A binder at this site had to cover aromatic and aliphatic side chains spread across loops and a helix, while accommodating the charged residues around them. The target was a PTS EIIA type-2 domain-containing protein from Lactobacillales.

Target sequence: MDFNESTILLDVAVASKKELFEVIANYAYELGFVANAAETCEAFIEREAEYSTGLQDGFAIPHAKAKTVLKPTVLFIRLKQEIEWETFDDSAVKNIFALMVPKEDGGTVHLEMLSRLATALLEESFIQQVQRSEDKTQLVELIKKEMIGERIK

The starting design was a 70-residue minibinder that met it with two helices: QNIVRKIQRFLLRVYRDNQGDLLRKLNAIRHKGSKKAKKEKKRLRKNIKKLKRIFKRAMKRVRRKGRRLQ

In silico complex, binder last:
């Protein structure tokens, strides 16, 4: 899975979830991760409408499974200003992990990535390090460690 | 407090959605007997088992982290 500084977006200006999904979809298309931006955006909208992907501490993990997705993809997005989102703690959202996987993936990679990130959001140290960092290299290292679940000796 | 349960419910919904997708794919080809169909059935059954293992591990991970927060 490609997760590097190009998959980190900081200071993103949007006013709503819909605008955010448009930004995510267009950027994933620019990077070659999805075949069609409009279809990708619609997949995020449809999935979010089923039940909210807002979690806690200003974080959300919007996710989509769609034919237009060419490979498993994670983007990290930090907004310039938080936006309204139904969350577990009524917090507005500023930091986003956007996940997308091909429809034929079978769901195992999708569930694994999502569960690792959601579980990491129980760790106050992880939350604080992500919230405080403005360094794309540091953010890649922090987030990649959680997603891959590497055993470090 | 209830954050651990909320995350567990969230992950359960994701698991059920993905399990459902795999079961529907398996059902759609259950009557086909070609070499290709038999190989795909085997792959789907393996994926269903793997998905369940991942889900059980995830729930255990969330419970373990939740106990540390207390």
């Amino acid at each position: 899975m490609d997760f590097n500084e190009s998959t980190i977006l900081l200071d993103v200006a949007v006013a709503s979830k819909k605008e955010l999904f448009e930004v995510i979809a267009n950027y994933a298309y620019e990077l070659g991760f999805v075949a069609n931006a409009a279809e990708t955006c619609e997949a995020f909208i449809e999935r979010e409408a089923e039940y909210s992907t807002g979690l806690q501490d200003g974080f959300a993990i919007p996710h989509a499974k769609a034919k237009t997705v060419l490979k498993p993809t994670v983007l990290f997005i930090r907004l310039k200003q938080e936006i309204e989102w139904e969350t577990f703690d009524d917090s507005a959202v500023k930091n986003i992990f956007a996940l997308m996987v091909p429809k034929e993936d079978g769901g195992t990679v999708h569930l694994e990535m999502l569960s690792r990130l959601a579980t990491a959001l129980l760790e106050e140290s992880f939350i604080q390090q992500v919230q405080r960092s403005e360094d794309k290299t540091q953010l890649v290292e922090l987030i990649k460690k959680e997603m891959i679940g590497e055993r470090i000796k | 407090q209830n954050i651990v349960r909320k995350i567990q419910r969230f992950l359960l919904r994701v698991y059920r959605d993905n399990q459902g997708d795999l079961l529907r794919k398996l059902n759609a080809i259950r009557h086909k007997g070609s070499k290709k169909a038999k190989k795909e059935k085997k792959r789907l059954r393996k994926n269903i088992k793997k998905l369940k293992r991942i889900f059980k591990r995830a729930m255990k991970r969330v419970r373990r982290k939740g106990r540390r927060l207390q």

Every structure and outcome here was computed, and none was measured. Each variant was built on the baseline, the best design up to that point, and compared with it.

V4F, Y15F and L51H were flagged for a predicted affinity loss. The binder's F4 found no steady partner, F15 still lay against target L111, and H51 kept leucine's contacts with target T108 and L111. Histidine may have been too polar there, but the contacts did not clearly explain the loss.

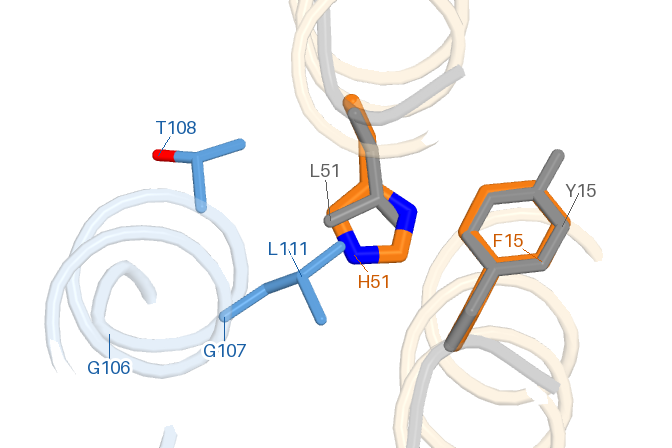
L51H and Y15F near target T108 and L111, with old side chains gray, new ones orange and target residues blue. Dashes in these pictures mark polar contacts in a single prediction; the text follows the consensus of the predictions, so the two can differ.

With F10Y, K25L and I54L, the binder was predicted to bind far less avidly. Its Y10 stayed among target Y51, T53, L55, H63 and L114, adding hydrogen bonds to H63 and the I61 backbone. On helix 2, L54 lost target L111 and E112, while position 25 had little contact to lose. The new bonds may not have repaid the cost of stripping water from a hydroxyl.

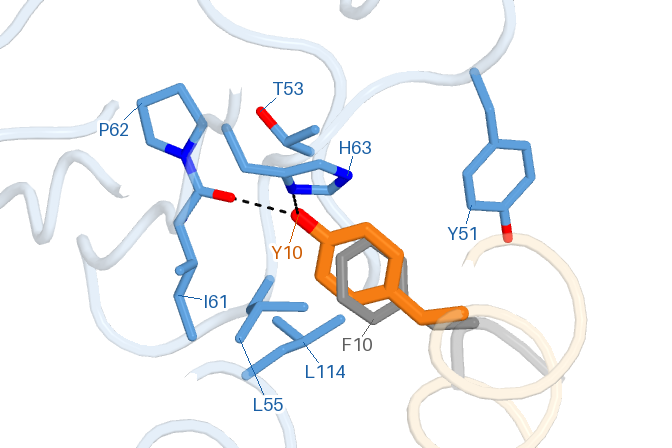
F10Y among target Y51, I61 and H63.

The K50N, I54K and R61Q variant bound worse in the prediction. Along helix 2, N50 loosened from target T108, Q61 lost the salt bridge to target E112, and K54 took up that bridge but left target L111. Binder Y15 also left L111, so the new ion pair perhaps fell short of replacing what was lost.

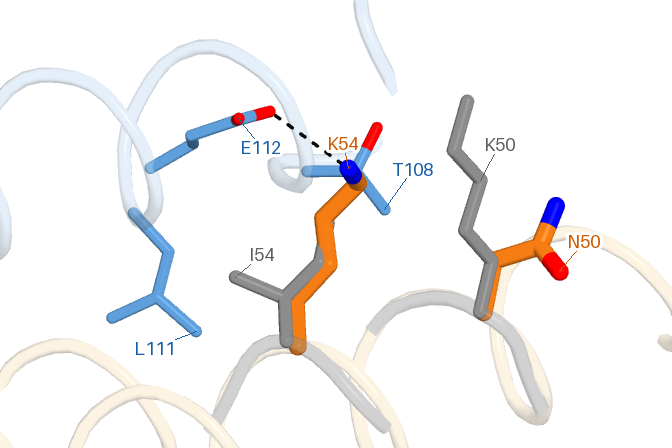
I54K and K50N beside target T108, L111 and E112.

Predicted affinity after L11G, D21R and K25S stood far below the baseline's. Binder G11 lost leucine's packing on target S115, and S25 touched nothing consistently. R21 hydrogen-bonded to the target backbone at K103 and D105, but turned a salt bridge with target K65 into a meeting of positive charges. The binder settled differently, possibly because glycine removes bulk and destabilizes helices.

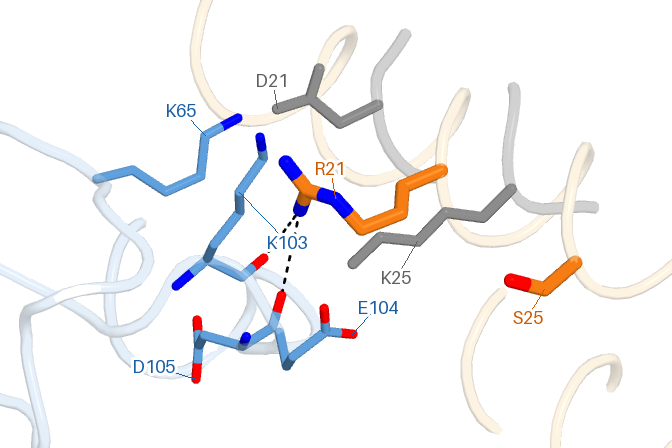
D21R and K25S near target K65, K103 and D105.

K6R, I54V and R61N registered as roughly neutral for predicted affinity. Binder R6 traded target F88 for packing on L55 and hydrogen bonds to the G54 and E86 backbone. V54 retained target T108 and L111, while N61 lost its hold on the target, suggesting that the bridge to E112 was dispensable.

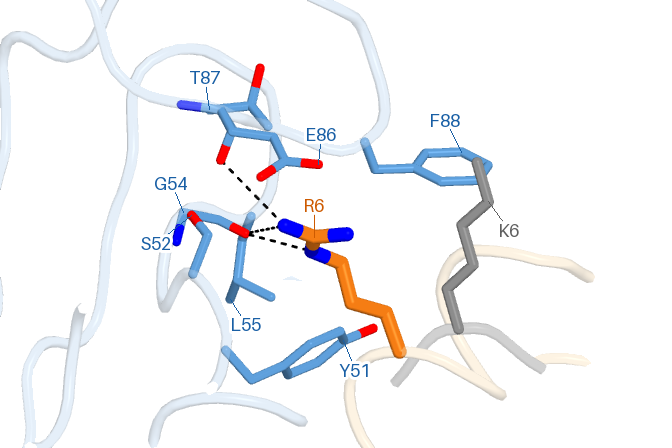
K6R near target G54, L55, E86 and F88.

With R13E, Y15M and N18P, much weaker binding was expected. Binder E13 still rested on target Y51, but M15 only grazed target L111, and P18 lost the hydrogen bond to target K65. Proline lacks the backbone NH that a helix needs, so strain in helix 1 was a plausible cause.

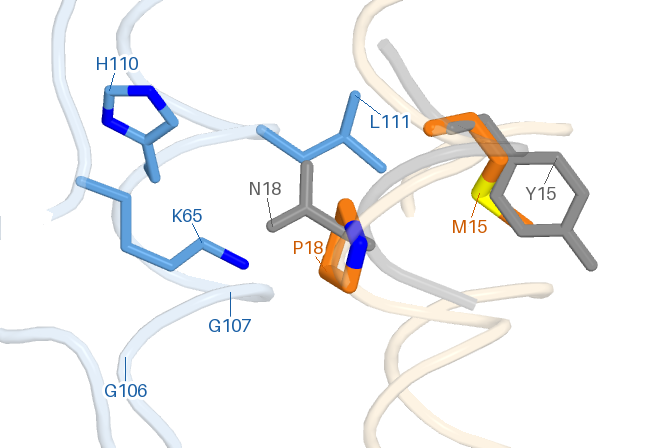
N18P and Y15M beside target K65, G107 and L111.

As modelled, the V14M, I54L and K65D variant bound much worse. The binder's longer M14 reached target H63 and H110, perhaps crowding them, and L54 again lost target L111 and E112. At binder position 65, aspartate replaced a salt bridge to target E123 with a likely repulsion.

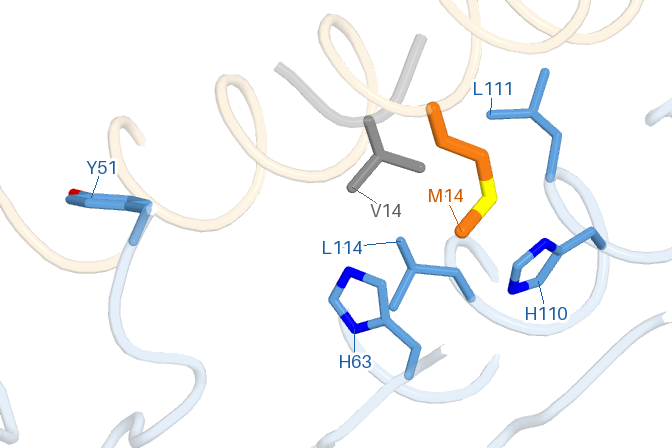
V14M among target H63, H110, L111 and L114.

Computed affinity after I7T, F10W and Q19L stood above the baseline's. In helix 1, W10 kept target Y51, T53, L55 and H63, exchanged L114 for F88, and hydrogen-bonded to the S52 backbone. The smaller T7 left target F88 but kept L122, and binder L19 stayed clear of the interface. Tryptophan's broad ring and NH donor plausibly suited this pocket, although its effect was not isolated. All three swaps entered the baseline.

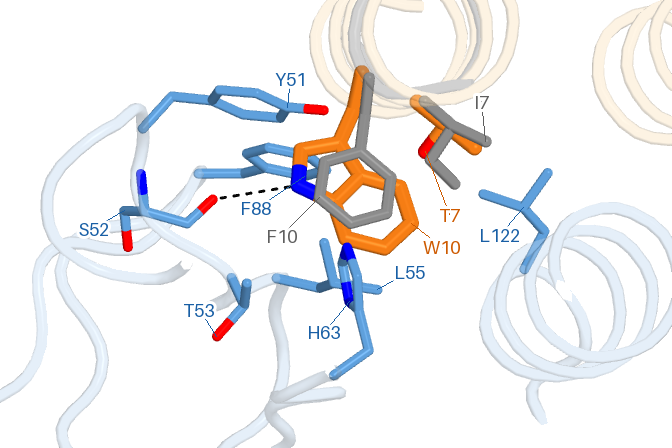
F10W and I7T with target Y51, S52, H63, F88 and L122.

L11Y, Y15K and D17N drew a flag for a large predicted affinity loss. The old side chains had met target S115, L111 and Y51, respectively. The variant could not be placed reliably on the target, so there were no new contacts to explain the result.

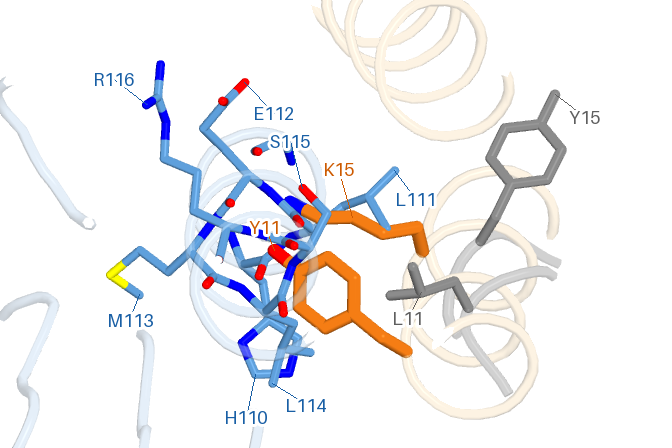
L11Y and Y15K laid onto the earlier design's pose, near target L111 and S115.

With L11A, Y15F and R64M, the binder was expected to hold on far less tightly. Its A11 lost target S115 and merely brushed L111, whereas F15 kept its packing and position 64 had hardly been involved. The missing leucine bulk seemed the likeliest cause.

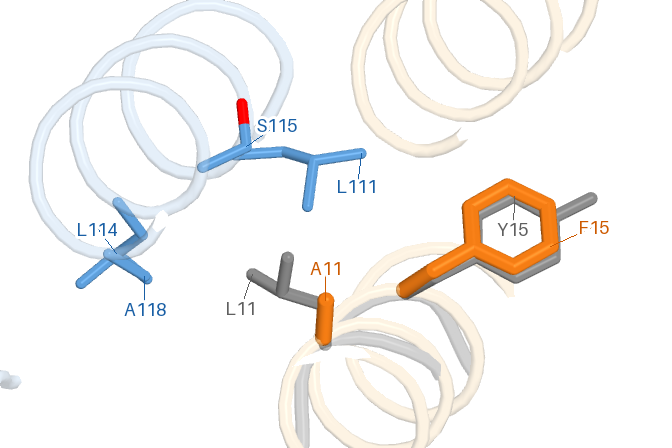
L11A and Y15F near target L111, L114 and S115.

The I3S, W10Y and L11V variant came out as a weaker predicted binder. Its S3 traded packing on target Q56 and F88 for a hydrogen bond to Q56, while V11 still touched target S115. Y10 again bonded to target I61 and H63, but lost Y51, S52 and F88, suggesting that tyrosine fitted the pocket less well than tryptophan.

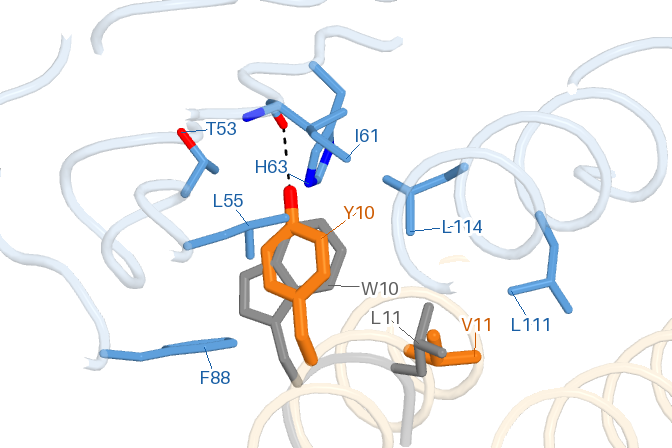
W10Y and L11V with target I61, H63, F88 and L114.

Predicted affinity after I3L, D17S and R57Q stood about level with the baseline's. Binder L3 preserved the packing on target Q56 and F88, and position 57 remained out of contact. S17 replaced a like-charge approach to target E50 with a hydrogen bond but lost the bond to target Y51, possibly an even trade.

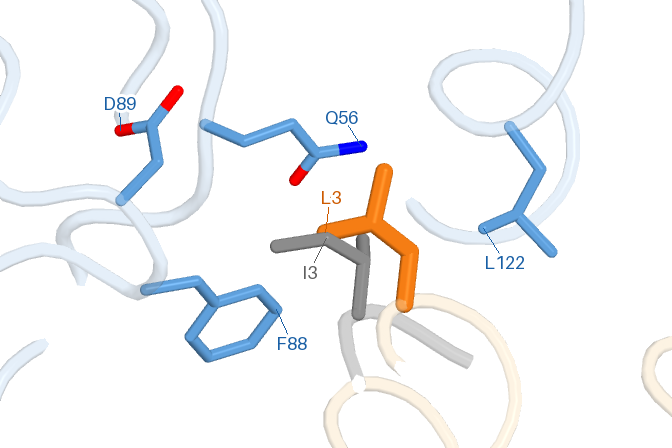
I3L beside target Q56 and F88.

L11F, R43K and L51M were flagged for a drop in computed affinity. Binder F11 added target L111 and L114, M51 added target G107, and position 43 lost only a glancing contact. Meanwhile, binder V14 came off target L111, so the new side chains may have displaced existing packing.

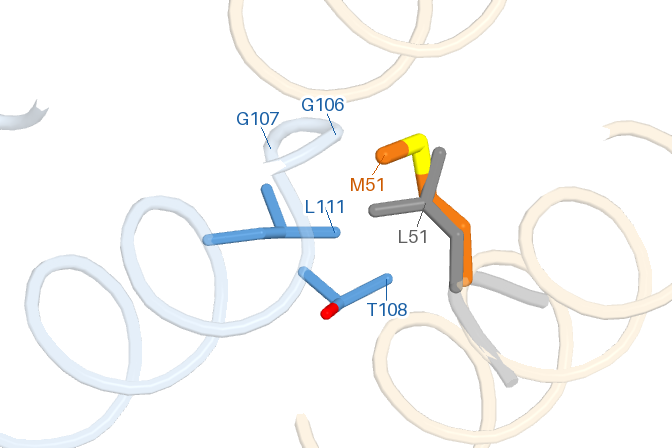
L51M near target G107, T108 and L111.

With L11F, R57L and K65L, modelled binding was far weaker. This time binder F11 lay against target S115 and A118, and L57 reached target I152. Binder L65 stayed on target L122 and E123 but lost T119 and the salt bridge. Phenylalanine may again have been too bulky, though the contacts did not explain the size of the drop.

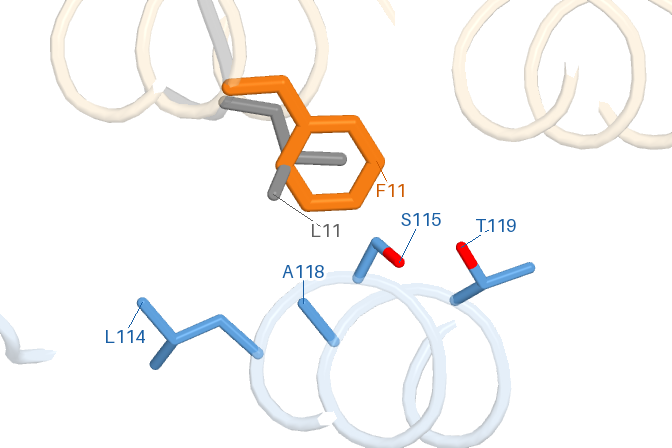
L11F beside target S115 and A118.

The K6M, R13K and R61S variant was predicted to bind about the same. Binder M6 stayed against target F88 without the backbone hydrogen bond, and K13 remained on target Y51. S61 removed a positive charge near target R116, but binder R57 now approached that residue, perhaps cancelling any relief.

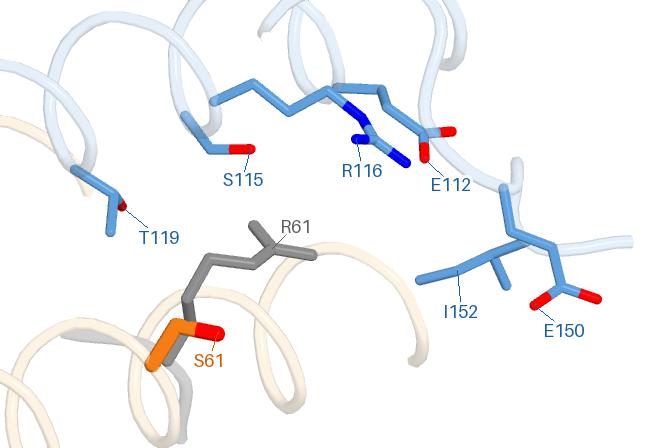
R61S near target E112, R116 and T119.

Modelled affinity after R13Y, N18L and K65L stood above the baseline's. Binder Y13 kept target Y51, added packing on R47 and hydrogen-bonded to E50. L18 gave up a hydrogen bond to pack against target K65, G107, H110 and L111. Binder L65 again lost its salt bridge, while binder R57 gained one with target E112. Broader packing from positions 13 and 18 plausibly outweighed the lost bonds and V14's release of target Y51 and L111, but no swap was tested alone. All three were carried forward.

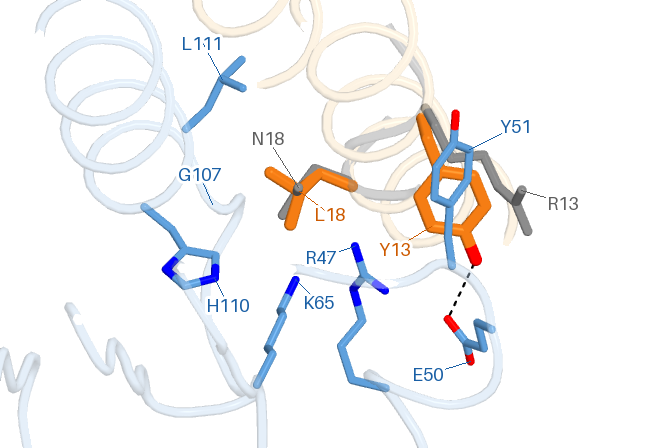
N18L and R13Y among target R47, E50, Y51, K65, H110 and L111.

Y15A, K50E and I54A were flagged as making little difference to predicted affinity. Binder A15 still reached target L111, but E50 and A54 on helix 2 only skimmed the surface around target T108. Binder Y13 lost target R47 and E50, while binder V14 regained target Y51. The contacts did not fully explain why so much lost packing was tolerated.

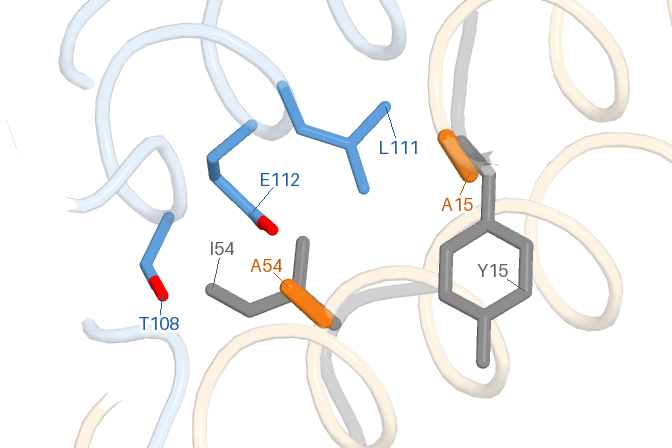
I54A and Y15A beside target T108, L111 and E112.

With D21N, N47T and R57L, the binder was expected to bind much as before. Its N21 and L57 gave up salt bridges to target K65 and E112, respectively. In possible compensation, T47 settled against target G106, L57 met target I152, and binder R68 paired with target E123.

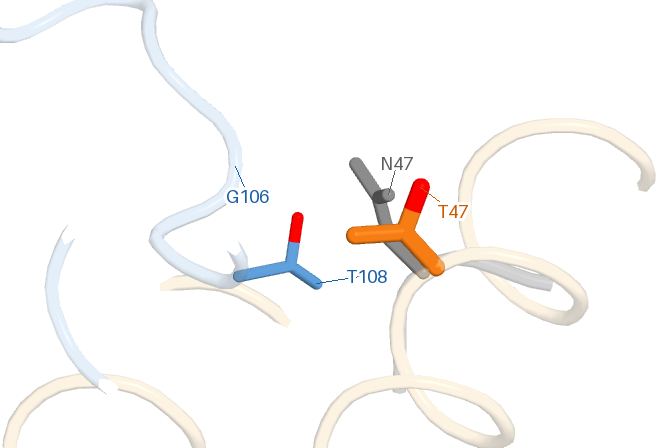
N47T near target G106 and T108.

The best design overall carried I7T, F10W, R13Y, N18L, Q19L and K65L. It was predicted to bind better than the starting design, and its interface was modelled with confidence.

Final sequence: QNIVRKTQRWLLYVYRDLLGDLLRKLNAIRHKGSKKAKKEKKRLRKNIKKLKRIFKRAMKRVRRLGRRLQ

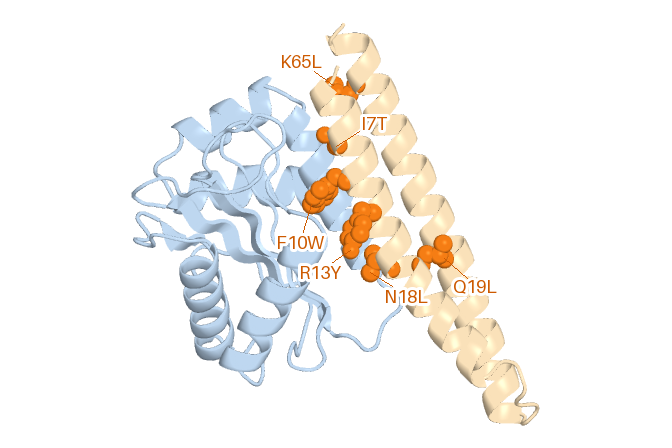
The whole final complex, with the target pale blue, the binder pale orange and the side chains that differ from the start as orange spheres.

The predictions favored a binder anchored through helix 1, although the swaps came in groups and each preference remained an inference. Position 10 did best with tryptophan, spanning target Y51, L55, H63 and F88 and bonding to the S52 backbone. Position 11 did best with leucine against target S115, since every variant with a smaller or larger residue there fared worse. Tyrosine at 13 and leucine at 18 extended the packing toward target R47 and H110. On helix 2, the favored design placed L51 and I54 over target T108 and L111, and V62 and L65 over target L122, though valine and alanine were tolerated at 54. Individual salt bridges appeared replaceable. The predictions argued against tyrosine at 10, glycine or proline within helix 1, leucine or lysine at 54, and like charges facing target K65 or E123.